Researcher: The target is a GIY-YIG nuclease family protein from a Nitrospinota bacterium: MERSGGLYVVVLSLPRPALIKVGALGKIPFGAGTYMYVGSAIAGLEQRIARHKARQGKKLRWHIDYLRQRAKWMDALTFSPDGGECALARRVVEAVEGEWAYPRFGASDCRCRGHLAHAPGSASRAISALRSLGGRELAKGGGPAPMRVE

The starting design is a 94-residue minibinder: NGLTPEEEEENREMVEYFFEKLAEIRKKLESDPDLSRRELEEIEEYLRFLMRQIRELRRYRREARGGPNEEEEALDEELIREVRRLIRMVRRRQ

The predicted pose of the binder on its target:
Amino acid sequence: MERSGGLYVVVLSLPRPALIKVGALGKIPFGAGTYMYVGSAIAGLEQRIARHKARQGKKLRWHIDYLRQRAKWMDALTFSPDGGECALARRVVEAVEGEWAYPRFGASDCRCRGHLAHAPGSASRAISALRSLGGRELAKGGGPAPMRVE
Amino acid sequence: NGLTPEEEEENREMVEYFFEKLAEIRKKLESDPDLSRRELEEIEEYLRFLMRQIRELRRYRREARGGPNEEEEALDEELIREVRRLIRMVRRRQ
């Protein structure tokens, strides 16, 4: 199986407000609603997304790992790599008429506003907006197997 | 309809978090005359972030309870008033 890279957006749902400790960022207040995390992988896009989906059996390394412990997984969409993570993140915030969830979230290697968008509405509305932006469904053959993550 | 005891506790912790952060910011503004323009801009950005979170929690609780709760509204108004006051303090130093 040939591994490929690209950009992706992970869609999570938080059913109620939560105060979550996110590594070195400390406690962050999150409102209820839909969260869209923008990331990239040089190779192994499907494996990267499967790792984000898993709650158990992983070392918490990225800011999104902490949010995933509390938020429900809704979807993941892939995008053309054109423009990079930061440009995609800006387009996502605009498309969902949302806000940046926390300054610089997921942006340790860049100087942009961040890589986590928040919209108070439903995940299905957010996913529709992402598809209109050019998001494509991840191929189903490579889906994660949470019970096998150690 | 309404909130579980665990949810109520978590909401109280979030309100306490807001008060603690605003108190920290007030103390920093009152005790450090040498804050740079960039530092003041970062404080204002964070205050606007906190304002959004305070309003989101208020909206969530009103929806969950089917309307306003007098005690929660008083605390929310106090938080909002403090954020506005601190934003004014930041702007006066620029």

Where do they meet?

Modeller: Two binder helices cover a patch of strands and loops. Helix 1 lays Met14 and Tyr17 across target Leu19 and Pro29. Helix 2 sets Phe49 against target Pro29 and Tyr102, and Tyr60 against target Arg16 and Pro17. All structures and binding effects here are computed, not measured. Each variant is compared with its parent, the best design so far.

Researcher: What do the binder mutations p.Glu10Ser and p.Gln53Ala do?

Modeller: Predicted binding is essentially unchanged, so the parent stays. In helix 1, Ser10 loses the salt bridge to target Arg70 and only grazes target Pro17. In helix 2, Ala53 still meets target Pro29. The bridge appears dispensable.

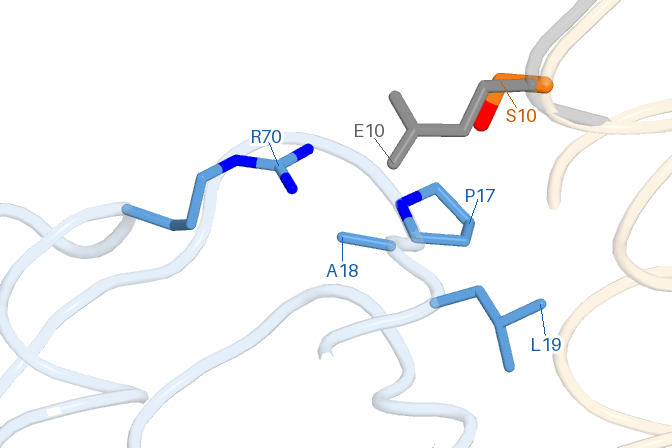
Binder p.Glu10Ser near target Pro17 and Arg70, with the old side chain gray, the new one orange and target residues blue. The close-ups each come from a single predicted structure, whose polar contacts are dashed; the description keeps to bonds found in a majority of the models.

Researcher: And p.Met14Leu with p.Tyr60Trp?

Modeller: This variant outperforms in silico and becomes the parent. Leu14 keeps methionine's contacts with target Pro17, Ala18, Leu19 and Pro29, while Trp60 adds target Ala32. Leucine's lower flexibility or tryptophan's broader ring could be responsible.

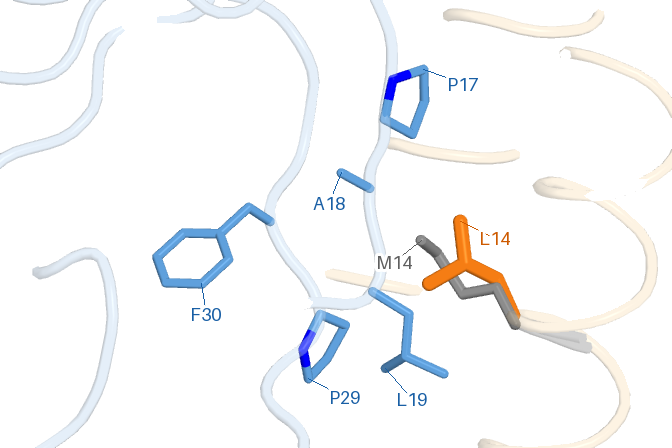
Binder p.Met14Leu among target Pro17, Ala18, Leu19 and Pro29.

Researcher: What about p.Glu10Gln and p.Phe49Tyr?

Modeller: The calculation disfavors them. Tyr49 gains a backbone hydrogen bond to target Pro29 and contact with target Pro103, but Gln10 loses glutamate's bonds to target Arg70 and the Leu19 backbone. Burying tyrosine's hydroxyl may cost more than it returns, though neither mutation is isolated.

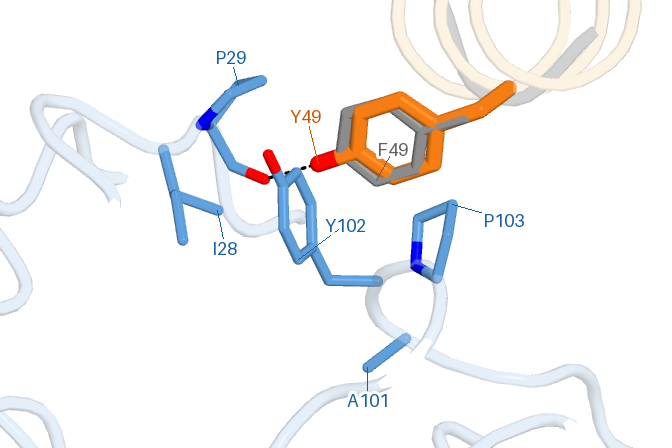
Binder p.Phe49Tyr beside target Pro29, Tyr102 and Pro103.

Researcher: How do p.Gln53Met and p.Trp60Tyr fare?

Modeller: Predicted binding holds level, and neither is kept. Met53 trades a backbone hydrogen bond to target Gly31 for contact with target Phe30. Tyr60 gives up target Ala32 but still covers Arg16 and Pro17, suggesting either ring can serve.

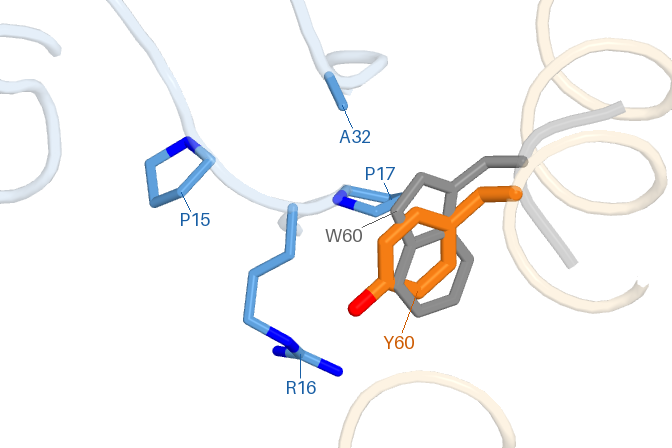
Binder p.Trp60Tyr beside target Arg16, Pro17 and Ala32.

Researcher: And p.Leu14Met with p.Trp60Gln?

Modeller: That is a large predicted loss. Met14 reaches the same residues as leucine, but Gln60 loses target Arg16 and Ala32, and binder Glu10 loses its hydrogen bond to target Leu19. Glutamine probably cannot replace a broad ring lying against arginine and proline.

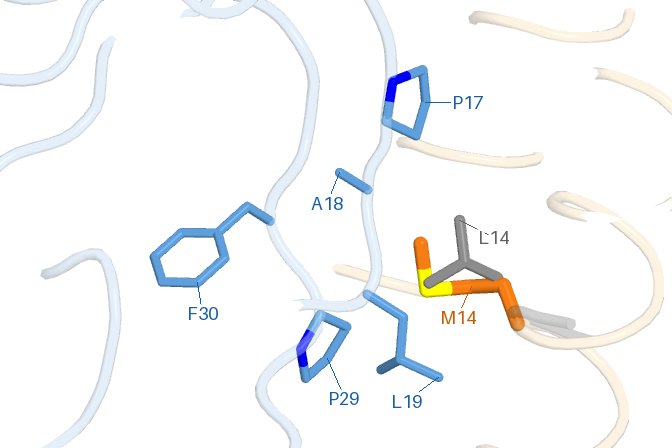
Binder p.Leu14Met among target Pro17, Ala18, Leu19 and Pro29.

Researcher: What of p.Glu45Asp and p.Glu56Ser, both in helix 2?

Modeller: The calculation is indifferent, so the parent stands. Glu45 only brushes target Pro103, and the shorter aspartate finds no lasting partner. Position 56 skims target Gly31 either way. Neither glutamate seems to contribute much.

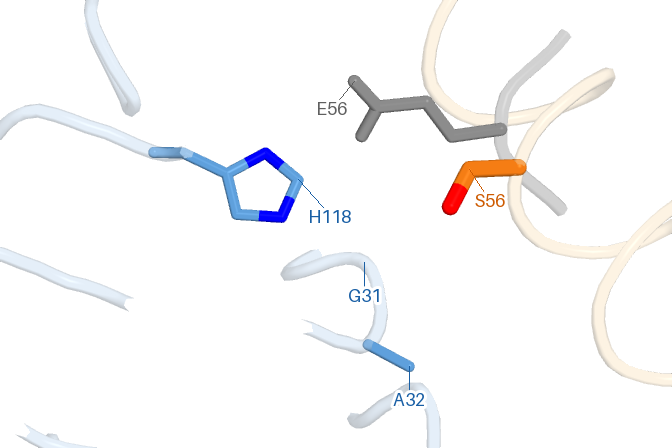
Binder p.Glu56Ser near target Gly31, Ala32 and His118.

Researcher: Suppose p.Glu10Asp, p.Arg52Asp and p.Gln53Asn come together?

Modeller: Predicted binding is about the same, and none carries forward. Asp10 forms salt bridges with target Arg16 and Arg70. Asp52 replaces arginine's contact with target Glu99 by a nearby like charge, and Asn53 lacks the bond to target Gly31. Gains and costs may cancel.

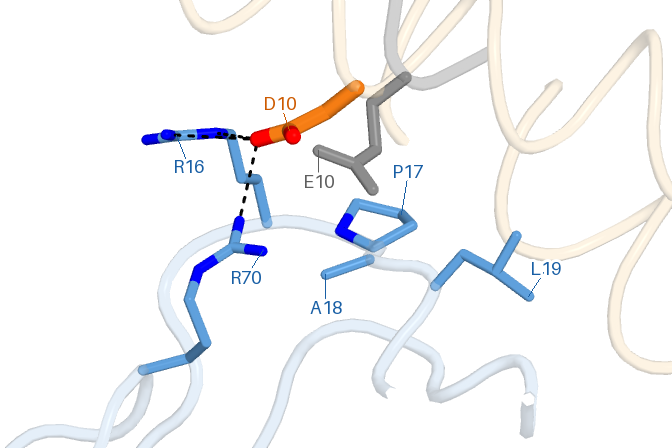
Binder p.Glu10Asp near target Arg16 and Arg70.

Researcher: What happens with p.Leu14Tyr and p.Arg52Phe?

Modeller: The variant is a much poorer predicted binder. Tyr14 adds a backbone hydrogen bond to target Phe30, and Phe52 adds target His118, but binder Glu10 loses target Ala18 and Leu19. Tyrosine may crowd helix 1, or removing the positive charge beside target Glu99 may add a cost.

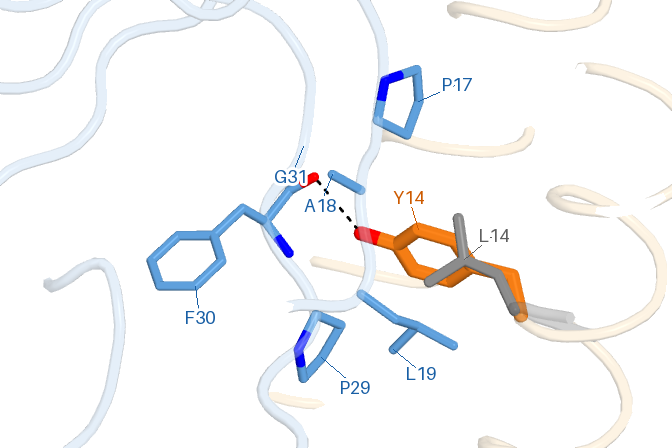
Binder p.Leu14Tyr among target Pro17, Leu19, Pro29 and Phe30.

Researcher: And p.Leu14Tyr with p.Trp60Glu instead?

Modeller: Predicted binding is sharply reduced. The binder cannot be placed reliably, so there are no new contacts to interpret. Both original residues rest on target Pro17, and disturbing them together plausibly undermines that patch.

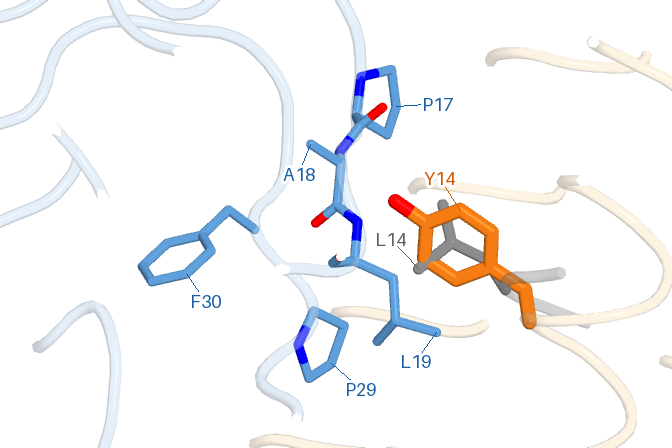
Binder p.Leu14Tyr with target Pro17, Leu19 and Pro29.

Researcher: How about p.Glu10Met and p.Tyr17Phe?

Modeller: They give a predicted gain, and both enter the parent. Met10 exchanges glutamate's polar bonds for nonpolar contact with target Pro17. Phe17 loses the backbone hydrogen bond to target Lys27 but still lies against Leu19, Lys27 and Pro29. Hydrophobic packing seems to matter more here than those bonds.

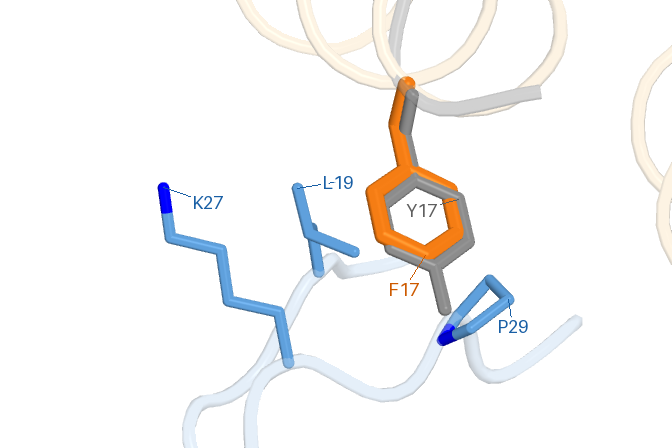
Binder p.Tyr17Phe against target Leu19, Lys27 and Pro29.

Researcher: What follows from p.Phe17Asp and p.Trp60Phe?

Modeller: This variant underperforms badly in silico. Asp17 retains only a glancing contact with target Lys27. The binder shifts, moving Phe60 off target Arg16 and onto Ala18 and Leu19. A small charged residue probably cannot hold the nonpolar patch that Phe17 covers.

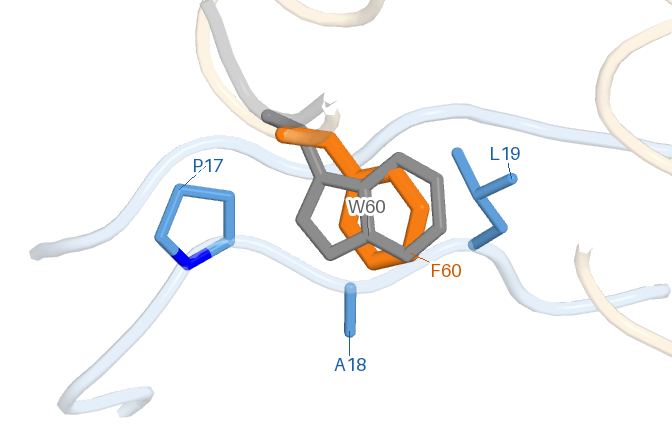
Binder p.Trp60Phe near target Pro17, Ala18 and Leu19, with the old binder laid onto the new pose.

Researcher: And p.Leu14Met with p.Trp60Val?

Modeller: The calculation strongly disfavors the pair. Met14 keeps leucine's partners and adds target Ala18, whereas Val60 meets target Pro17 but loses Arg16. As with glutamine, the missing ring is a likely cause, although Met14 accompanies both mutations.

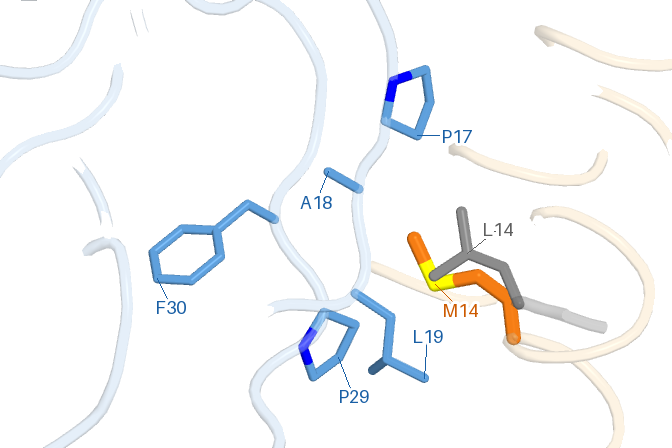
Binder p.Leu14Met beside target Pro17, Ala18, Leu19 and Pro29.

Researcher: What do p.Phe17Arg and p.Glu56Gln do?

Modeller: They bring a large predicted loss. No dependable arrangement of the complex emerges, so contacts cannot explain it. Since Glu56 is peripheral in the parent, replacing the Phe17 ring with a charge is the likelier cause.

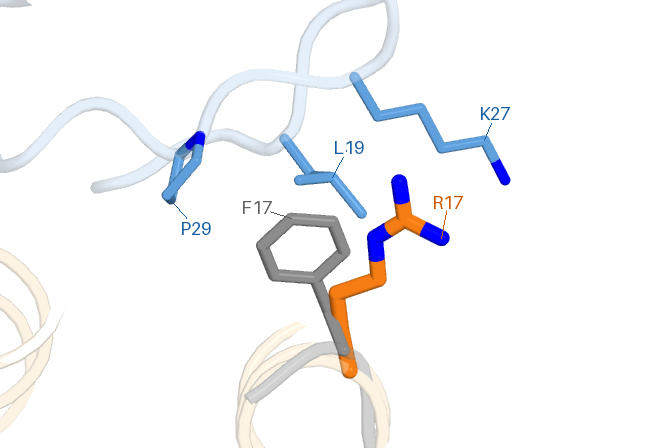
Binder p.Phe17Arg near target Leu19, Lys27 and Pro29, with the variant laid onto the parent's pose.

Researcher: What about p.Phe49Met, p.Glu56Asn and p.Ile80Glu?

Modeller: Predicted binding hardly moves, and the parent remains. Met49 keeps target Pro29, Tyr102 and Pro103 but loses Ala101, while Asn56 gains a hydrogen bond to target His118. Position 80, in helix 3, has no persistent target partner either way.

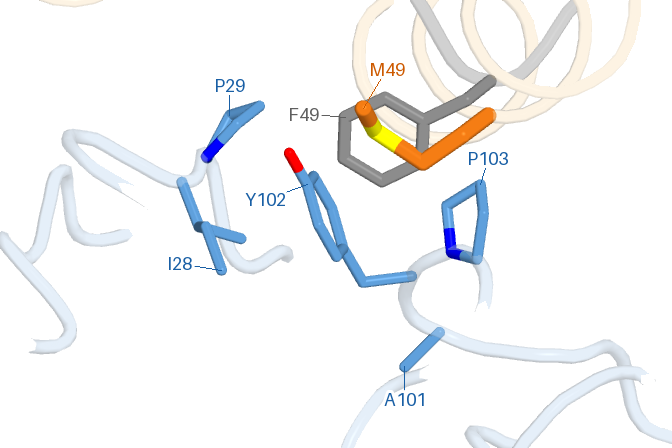
Binder p.Phe49Met beside target Pro29, Ala101, Tyr102 and Pro103.

Researcher: And p.Phe49Met and p.Glu56Asn with p.Gln53Asn?

Modeller: This is a better predicted binder and becomes the parent. Met49 again meets target Pro29, Tyr102 and Pro103. Asn53 preserves glutamine's backbone hydrogen bond to target Gly31, and Asn56 now rests against that glycine and bonds to the backbone of target Ala32. Binder Met10 and Leu14 also gain target Arg16 and Ala18, respectively. Each mutation also appears in a neutral variant, so the two short amides may work together.

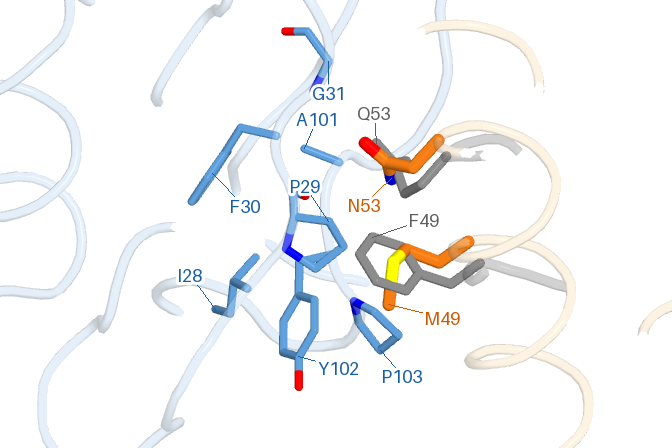
Binder p.Phe49Met and p.Gln53Asn near target Pro29, Gly31 and Tyr102.

Researcher: How do p.Leu14Phe, p.Phe17Tyr and p.Leu57Tyr fare?

Modeller: Predicted binding is reduced. Phe14 keeps leucine's partners, Tyr17 restores the backbone bond to target Lys27, and Tyr57 in helix 2 still touches target Pro17. However, binder Met10, Phe18 and Asn56 lose their packing against target Arg16, Pro29 and Gly31, respectively. The added bulk may push these neighbours away.

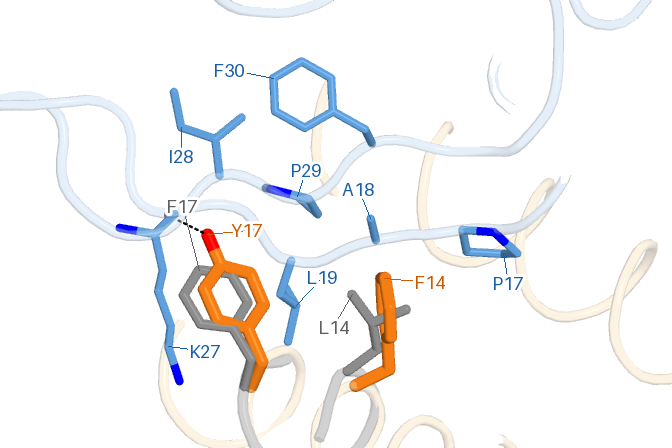
Binder p.Leu14Phe and p.Phe17Tyr against target Pro17, Leu19, Lys27 and Pro29.

Researcher: Which design is best overall?

Modeller: The one carrying p.Glu10Met, p.Met14Leu, p.Tyr17Phe, p.Phe49Met, p.Gln53Asn, p.Glu56Asn and p.Tyr60Trp. It is a far better predicted binder than the start, with a confidently modelled interface: NGLTPEEEEMNRELVEFFFEKLAEIRKKLESDPDLSRRELEEIEEYLRMLMRNIRNLRRWRREARGGPNEEEEALDEELIREVRRLIRMVRRRQ

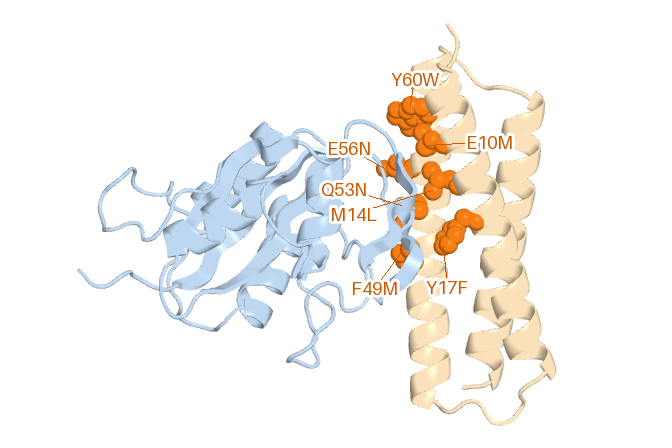
The whole final complex, with the target pale blue, the binder pale orange and side chains that differ from the start as orange spheres.

Researcher: So what does this target want from a binder?

Modeller: The predictions favor close nonpolar cover over target Pro17, Leu19 and Pro29, though individual roles are inferred because the mutations come in groups. On binder helix 1, that means methionine at 10, leucine at 14 and an aromatic ring at 17, preferably phenylalanine. On helix 2, they favor tryptophan or perhaps tyrosine at 60 against target Arg16 and Pro17, a nonpolar residue at 49 beside target Tyr102, and paired asparagines at 53 and 56 bonding to the target backbone at Gly31 and Ala32.

They disfavor variants with a charge at binder position 17, a bulky ring at 14 or no ring at 60. An extra hydrogen bond is not enough to justify a mutation, especially when the surrounding packing suffers.